Side-chain swaps in a minibinder against a Latilactobacillus acetyltransferase

The binder covers a surface made of strands, a helix and surrounding loops on an acetyltransferase family protein from Latilactobacillus. Methionines and aromatic residues dominate part of this surface, with charged groups nearby. All structures and binding effects described here come from computation rather than measurement.

Target sequence: MIITTNQLLIRAFQSNDTEAVYQIGSNPELTQPLNMTAFQSDAEAQRFLQMLQTDPDAWALTLKTTQEVCGIVMLAPNLAADQVSVAGYELSFALLPAFQKHGLMSTALPAIMQHYQQTQAVTVFNAACFLDNRDSQKLLLKLGFQADYQTQLPAYLGGQTVQYFRYLII

Starting binder, of 77 residues: SKEEEYEKRFNELREKFNETEKSEEKTAHEKFFEQLEAFMQMRDIVNSGGGFLRKDFLEVKRIFYFQIGMPFEEQLQ

The two are predicted to dock like this:
């Protein structure tokens, strides 16, 4: 299954994506807030890639022009009241630093959400960012997300306040 | 019963996942790979015969994915 934007081909992870997965998992700027590891070997990146390849809700963001993997979007389903059907998804996402500030994630997220609405009739999406991350909050608002609620991480995870956002497709 | 066996194994893995997350003695590297292994084993249980545990597994998945993909300052630009 492929999702496209003007600049991106968004696809499932492939077995040859190990280097990109290594770069994502070894970059402290992407991993530091929540004790996410710095990968220490290709074998560790391959193990994480195995998890991603078997998850239909894990997406590689690739540039059309170079075929480079520049980021990741993962979705976790929220169940409806019947505890069987999917009511919505929580988005988690990252871009490698070299690809930030080019509008890539801000075009990818709407395309992915539209795909899920079209294929599953899902209309509710959540995303979160640290409260002091003003730039991420501004971009989520610009995309049509609305501030929903705040929560605090426990002290062993740094104790920071997280702002949750909600996007509703009507 | 088979369901009790699936549930017992799942709860042991979930407890390990949660205890690892809270550990103040383990490095971030140790935590992540211990959590990854527990996560994948819990997923295997749900996919093989423990489907009744899907709700509990999805909560673990949300926590784990949140840790991986929390937006960093300039990711959305």
């Amino acid at each position: 299954m492929i999702i496209t934007t003007n600049q991106l081909l968004i696809r499932a992870f492939q077995s040859n994506d190990t280097e990109a997965v290594y770069q994502i998992g070894s970059n402290p700027e992407l991993t530091q807030p929540l004790n996410m590891t710095a990968f220490q070997s290709d074998a560790e990146a391959q193990r994480f890639l195995q998890m991603l390849q078997t998850d239909p809700d894990a997406w590689a963001l690739t540039l059309k022009t170079t075929q480079e993997v520049c980021g990741i979007v993962m979705l976790a389903p929220n169940l409806a009241a019947d505890q069987v059907s999917v009511a919505g998804y929580e988005l988690s996402f990252a871009l490698l630093p070299a690809f930030q500030k080019h509008g890539l994630m801000s075009t990818a997220l709407p395309a992915i959400m539209q795909h899920y609405q079209q294929t599953q009739a899902v209309t509710v999406f959540n995303a979160a960012c640290f409260l002091d991350n003003r730039d991420s909050q501004k971009l989520l608002l610009k995309l049509g997300f609305q501030a929903d609620y705040q929560t605090q991480l426990p002290a062993y995870l740094g104790g920071q306040t997280v702002q949750y956002f909600r996007y509703l497709i009507i | 019963s088979k369901e009790e066996e699936y549930e017992k194994r799942f709860n042991e893995l979930r407890e390990k996942f949660n205890e690892t997350e809270k550990s103040e003695e383990k490095t971030a590297h140790e935590k992540f790979f211990e959590q990854l292994e527990a996560f994948m084993q819990m997923r295997d249980i749900v996919n093989s015969g423990g489907g009744f545990l899907r709700k509990d597994f999805l909560e673990v998945k949300r926590i784990f994915y949140f840790q991986i993909g929390m937006p960093f300052e300039e990711q959305l630009q």

The binder has three helices. The second lies against target Phe48 and Met51, while the third runs across the strands bearing target Met74 and Phe93. Swaps always refer to the binder, and each mutant is compared with the parent, the best design up to that point.

The first mutant is p.Phe33Gln + p.Glu74Arg. Phe33, in helix 2, rests on target Thr37, Phe39 and Glu44, while Glu74, in helix 3, only grazes the target. The modelled interface is plausibly as stable as before, and the parent stays. Gln33 keeps only target Glu44, and Arg74 forms a salt bridge with target Asp132, which may offset the lost packing.

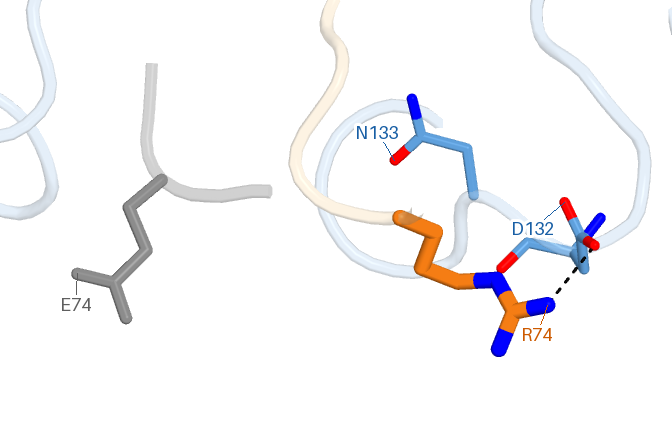
The p.Glu74Arg site near target Asp132 and Asn133, with the old side chain gray, the new one orange and target residues blue. Dashes in these pictures mark polar contacts in a single prediction; the text goes by what most predictions agree on, which may be fewer bonds.

In p.Lys55Glu + p.Gln77Arg, helix 3 residue Lys55 starts against target Leu79 and Gln83, and terminal Gln77 touches target Lys101 and Leu139 while hydrogen bonding, backbone to backbone, with target Gly103. Binding drops, per the model, and the mutant is set aside. Glu55 keeps its neighbours, but Arg77 finds no lasting partner, so a loosened tail is a possible cause.

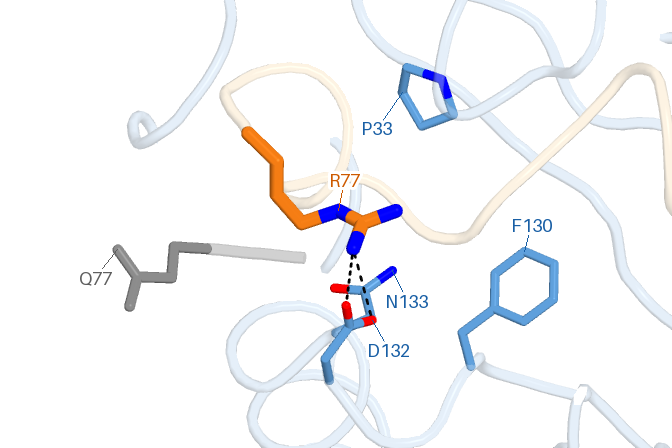
The p.Gln77Arg site with target Pro33, Phe130, Asp132 and Asn133.

The mutant p.Ala28Ile + p.Phe39His + p.Leu58Lys + p.Tyr65His spans helices 2 and 3. Ala28 touches target Asn35, Phe39 target Met51, and Leu58 target Pro77 and Leu79. Tyr65 lies on target Met51, Met74 and Leu75 and hydrogen bonds to target Asp55 and Ser92. With these swaps, predicted affinity is far lower, and none is kept. The binder shifts, Ile28 and His39 make only glancing contact, Lys58 loses target Pro77, and His65 loses target Met51 and Asp55. Making three packing residues more polar probably suits this nonpolar surface poorly.

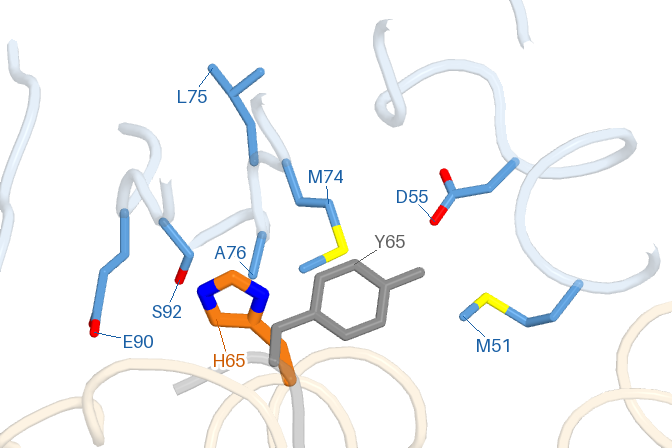
The p.Tyr65His site with target Met51, Asp55, Met74, Leu75 and Ser92.

In p.Lys55Arg + p.Leu76His, Lys55 again starts on target Leu79 and Gln83, and Leu76, near the end of helix 3, sits among target Phe93, Ser136, Leu139 and Leu140. This mutant is predicted to perform worse than the parent, which is retained. Arg55 keeps only target Gln83, and His76 moves to target Lys101. The polar ring may be a poor substitute for leucine among hydrophobic neighbours.

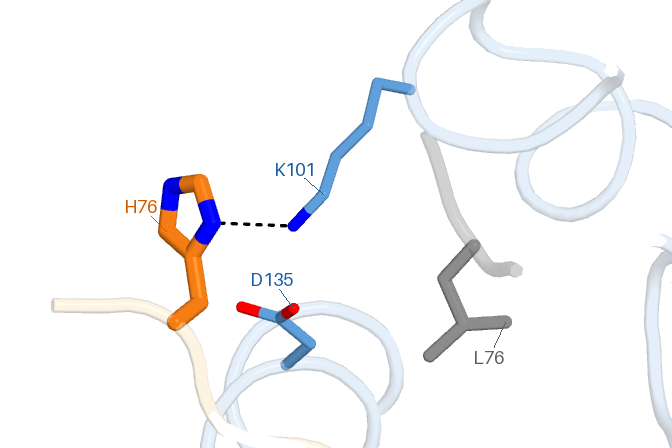
The p.Leu76His site with target Lys101 and Asp135.

The pair p.Arg43Ser + p.Gln67Arg replaces a helix 2 arginine that hydrogen bonds to target Thr54 and the backbone of target Met51, and a helix 3 glutamine that brushes target Leu34 and Met36. Computed affinity hardly moves, and the parent stands. Ser43 loses contact, while Arg67 reaches target Asn35 and Leu157. Either the changes cancel or the Arg43 bonds contribute little.

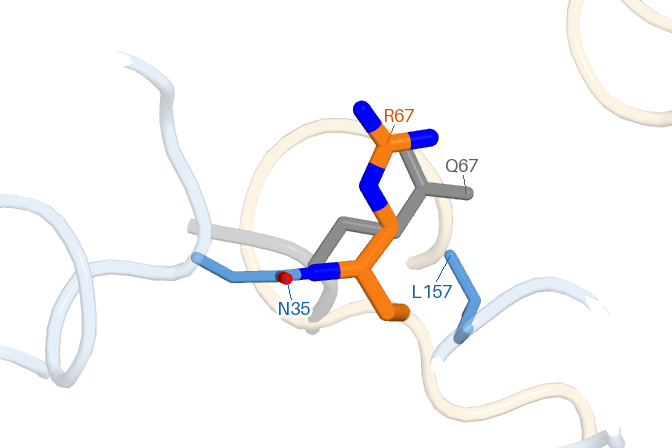
The p.Gln67Arg site with target Asn35 and Leu157.

The mutant p.His29Tyr + p.Phe32Leu + p.Tyr65Leu + p.Gln67Met alters the lightly engaged Gln67, Tyr65 with its packing and hydrogen bonds, and two helix 2 residues. His29 hydrogen bonds to target Glu44, and Phe32 contacts target Met36, Thr37, Phe39 and Phe48. The predicted interface is much less stable, and the swaps are discarded. The model cannot place this binder reliably, so no new contacts can be read. Losing the rings at 32 and 65 together is a plausible cause.

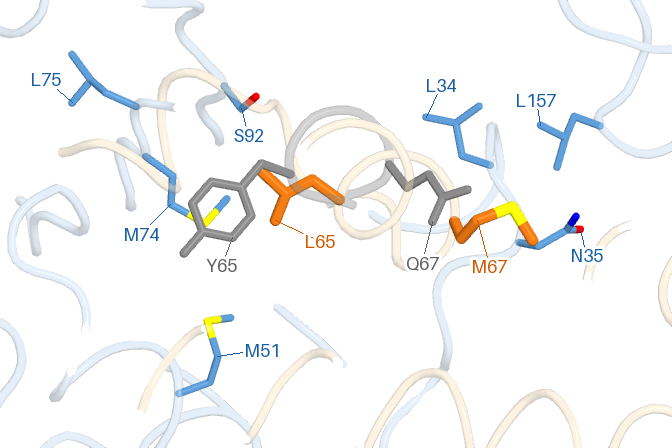
The p.Tyr65Leu + p.Gln67Met sites, overlaid on the parent's pose, with target Leu34, Met51, Met74 and Leu157.

Both swaps of p.Lys61Glu + p.Phe72Tyr lie in helix 3, where Lys61 forms a salt bridge with target Asp55 and Phe72 touches target Pro33. Modelled binding falls sharply, leaving the parent in place. The binder repositions, and neither new side chain makes more than slight contact. Glutamate probably turns the attraction to target Asp55 into repulsion, although the tyrosine may also contribute.

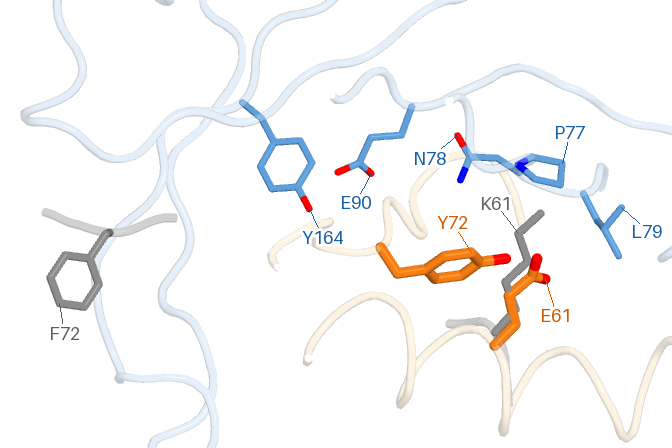
The p.Lys61Glu + p.Phe72Tyr sites with target Pro77, Asn78, Glu90 and Tyr164.

The combination p.Phe33Gln + p.Phe72Trp removes the phenylalanines lying on target Thr37, Phe39 and Glu44 and on target Pro33, respectively. Affinity is expected to be higher, and this mutant becomes the parent. Gln33 hydrogen bonds to the backbone of target Ala38, and the backbone of Trp72 bonds to target Ser136. Gln33 brought no gain in its earlier pairing, which hints at a role for tryptophan, but the contacts show no clear job for its ring.

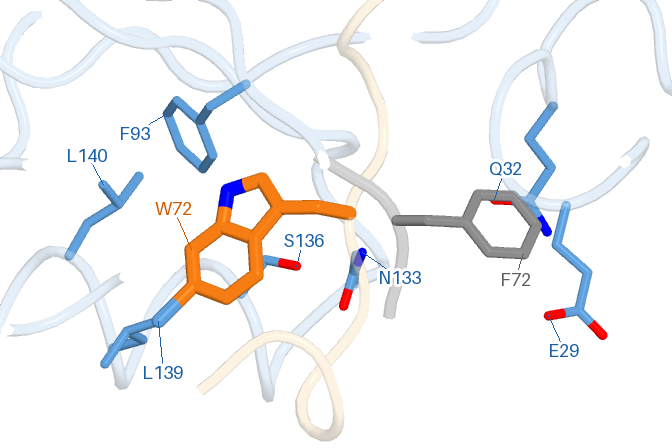
The p.Phe72Trp site with target Phe93, Asn133, Ser136 and Leu139.

In p.Glu21Ala + p.Met40Lys + p.Arg62Gly + p.Gln77Pro, Glu21 of helix 1 starts in light contact with target Tyr156, Met40 of helix 2 on target Arg47 and Met51, and Gln77 on target Leu139. Arg62, in helix 3, pairs with target Glu90 and hydrogen bonds to target Tyr164. The mutant fares far worse than the parent in the prediction and is dropped. No dependable binding position emerges. Glycine removes a salt bridge and may weaken the helix, while lysine puts a positive charge near target Arg47.

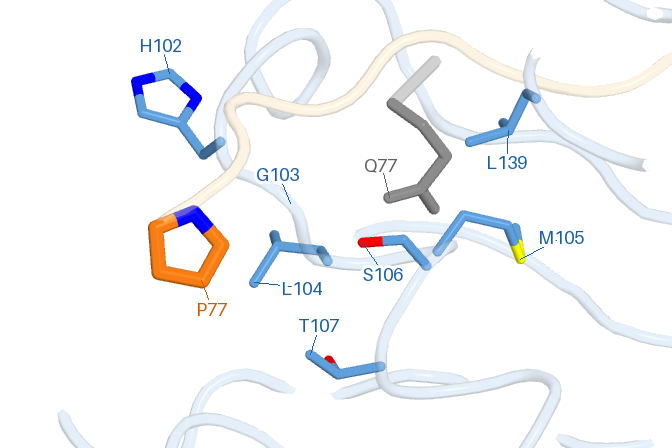
The p.Gln77Pro site, overlaid on the parent's pose, with target His102, Gly103, Leu104 and Leu139.

The mutant p.Phe32Trp + p.Arg62Glu + p.Tyr65Arg + p.Met70Asn changes Phe32 on target Phe48, Arg62 at target Glu90, Tyr65 on target Met51 and Met74, and helix 3 residue Met70 on target Cys129 and Phe130. Predicted affinity moves steeply downward, and the parent stays. In a shifted arrangement, Trp32 still touches target Met36 and Phe48, but Glu62 and Asn70 are nearly disengaged, and Arg65 has only a hydrogen bond to target Tyr164. Charge reversal beside target Glu90 and lost nonpolar packing are likely contributors.

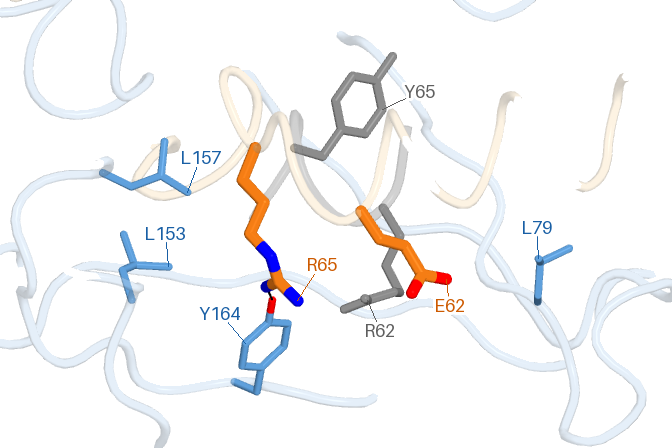
The p.Arg62Glu + p.Tyr65Arg sites with target Leu79, Leu153, Leu157 and Tyr164.

In p.Leu58Met + p.Leu76Ile, Leu58 starts on target Pro77 and Leu79, and Leu76, in this parent, only skims target Lys101. The modelled interface is plausibly less stable, so neither swap is kept. Met58 retains both neighbours and Ile76 reaches target Lys138 and Leu139, while Gln33 loses its bond to target Ala38. The contacts do not clearly explain the decline.

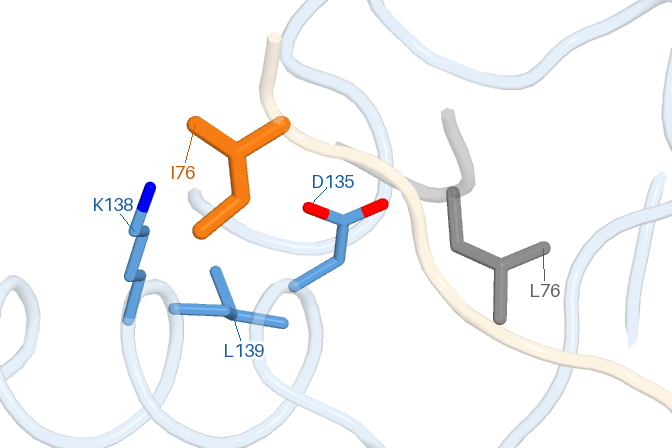
The p.Leu76Ile site with target Asp135, Lys138 and Leu139.

The mutant p.Glu21Met + p.Gly69Lys + p.Pro71Trp + p.Gln75Leu changes Glu21, at the edge of target Tyr156, and three helix 3 residues. Gly69 makes a backbone hydrogen bond with target Phe93, Pro71 grazes target Asn133, and Gln75 touches target Lys101. Binding rises, per the model, and all four swaps are carried forward. The binder settles differently, with Met21 on target Tyr156, Lys69 on target Ser92 and Phe93, Trp71 on target Gly25 and Ala38, and Leu75 on target Asn27. Replacing glycine and proline may steady the helix while adding packing surface, but no single swap can be credited.

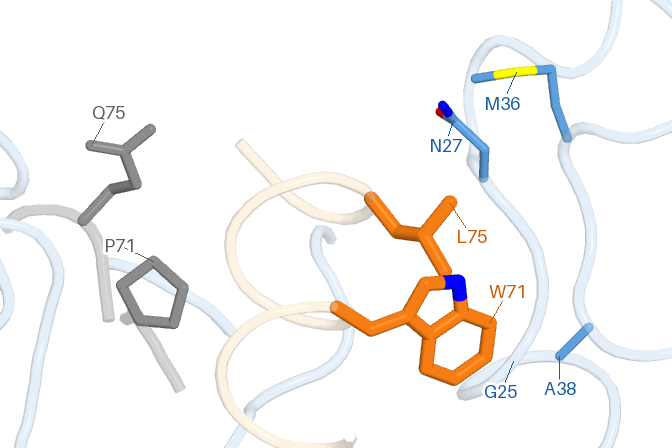
The p.Pro71Trp + p.Gln75Leu sites with target Gly25, Asn27, Met36 and Ala38.

In p.His29Arg + p.Leu76Phe, His29 starts against target Ala38 and Gln40 with a hydrogen bond to target Glu44, and Leu76 now touches target Pro97. Predicted affinity is higher with the pair, which gives the new parent. Arg29 forms a salt bridge with target Glu44, and Phe76 spreads over target Ile24, Ser26, Asn27, Ala94 and Pro97. Both the complementary charge and the broad nonpolar ring may help.

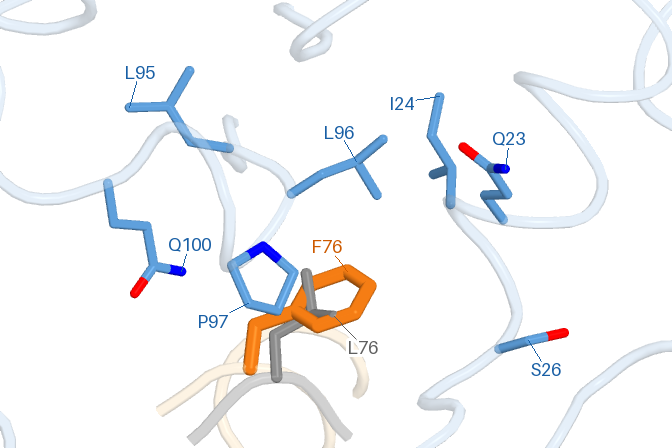
The p.Leu76Phe site with target Ile24, Ser26, Leu95 and Pro97.

The mutant p.Gln33Phe + p.Asp56Glu + p.Lys69Gln + p.Leu75Gln includes Asp56, a helix 3 residue with no regular target partner. Gln33 and Lys69 hydrogen bond to the backbones of target Ala38 and Ala128, respectively, and Leu75 lies on target Gly25, Ser26 and Met36. In the model it performs on par with the parent, which is kept. Phe33 touches only target Glu44 and Glu56 stays free. Gln69 bonds to the backbone of target Phe93, and Gln75 to those of target Ile24 and Ser26. Accessible backbone groups probably let polar contacts replace those lost.

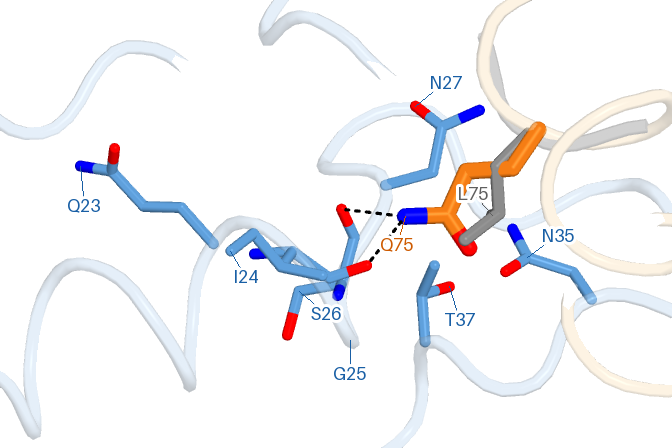
The p.Leu75Gln site with target Ile24, Gly25, Ser26 and Asn27.

In p.Phe39Leu + p.Glu74Leu, Phe39 starts on target Met51, while Glu74 touches target Met36 and Phe130 and hydrogen bonds to target Gln160. Computed affinity is essentially unmoved, and the parent remains. Leu39 falls out of contact and Leu74 keeps only target Phe130, suggesting that the surrendered contacts are secondary.

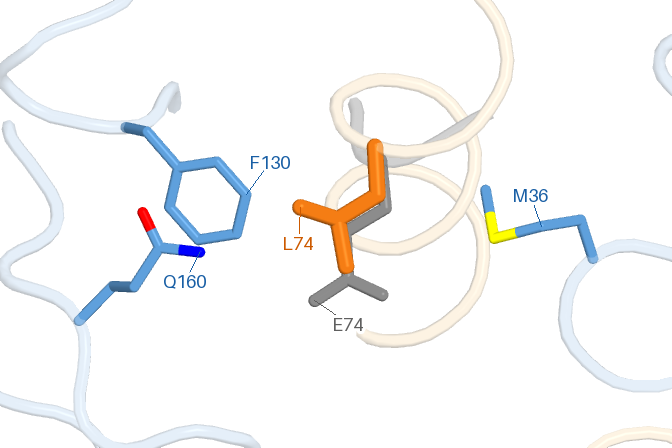
The p.Glu74Leu site with target Met36, Phe130 and Gln160.

The pair p.Arg54Thr + p.Gln67Tyr lies in helix 3, where Arg54 hydrogen bonds to the backbone of target Val84 and Gln67 rests on target Leu157. The predicted interface is less stable, and the mutant is not adopted. Tyr67 keeps its neighbour, but Thr54 has none, and binder Lys31 and Lys69 lose hydrogen bonds. Threonine is probably too short to reach the target loop, though the tyrosine could share responsibility.

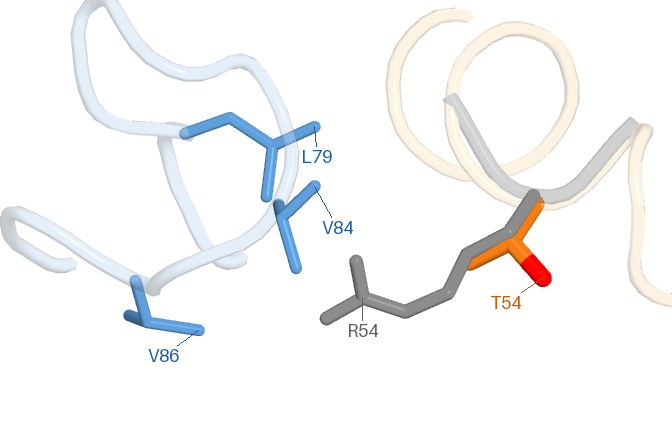
The p.Arg54Thr site with target Leu79, Val84 and Val86.

The best design is therefore p.Glu21Met + p.His29Arg + p.Phe33Gln + p.Gly69Lys + p.Pro71Trp + p.Phe72Trp + p.Gln75Leu + p.Leu76Phe. It is predicted to bind far better than the starting design, with a confidently modelled interface.

Its sequence is: SKEEEYEKRFNELREKFNETMKSEEKTAREKFQEQLEAFMQMRDIVNSGGGFLRKDFLEVKRIFYFQIKMWWEELFQ

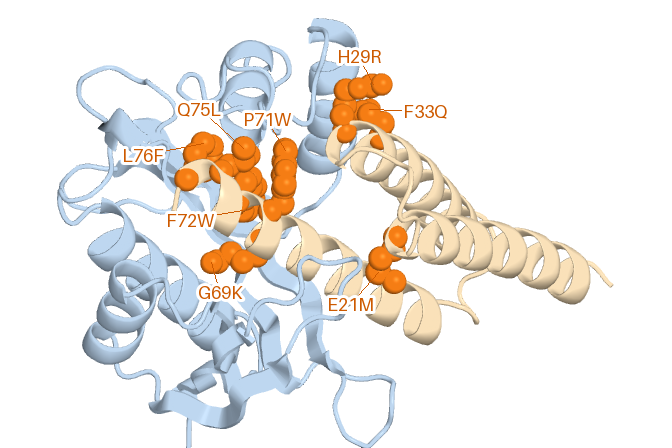
The whole final complex, with the target pale blue, the binder pale orange and side chains that differ from the start as orange spheres.

The predictions favor a nonpolar core, with binder Phe32, Leu36, Met40, Tyr65 and Ile68 covering target Phe48, Met51 and Met74, and binder Phe66 and Met70 around target Ala128. They also favor large aromatics at binder positions 71, 72 and 76, facing the region of target Ile24, Gly25 and Ala94. Long basic side chains suit binder positions 29, 61 and 62, opposite target Glu44, Asp55 and Glu90, and position 54, which reaches the backbone of target Val84. Binder positions 33, 43, 74 and 75 appear more tolerant. Because swaps came in groups, each assignment is an inference, but the predictions argue against acidic residues at binder positions 61 and 62, replacing binder Tyr65, and putting polar or charged groups where the binder packs on nonpolar surface.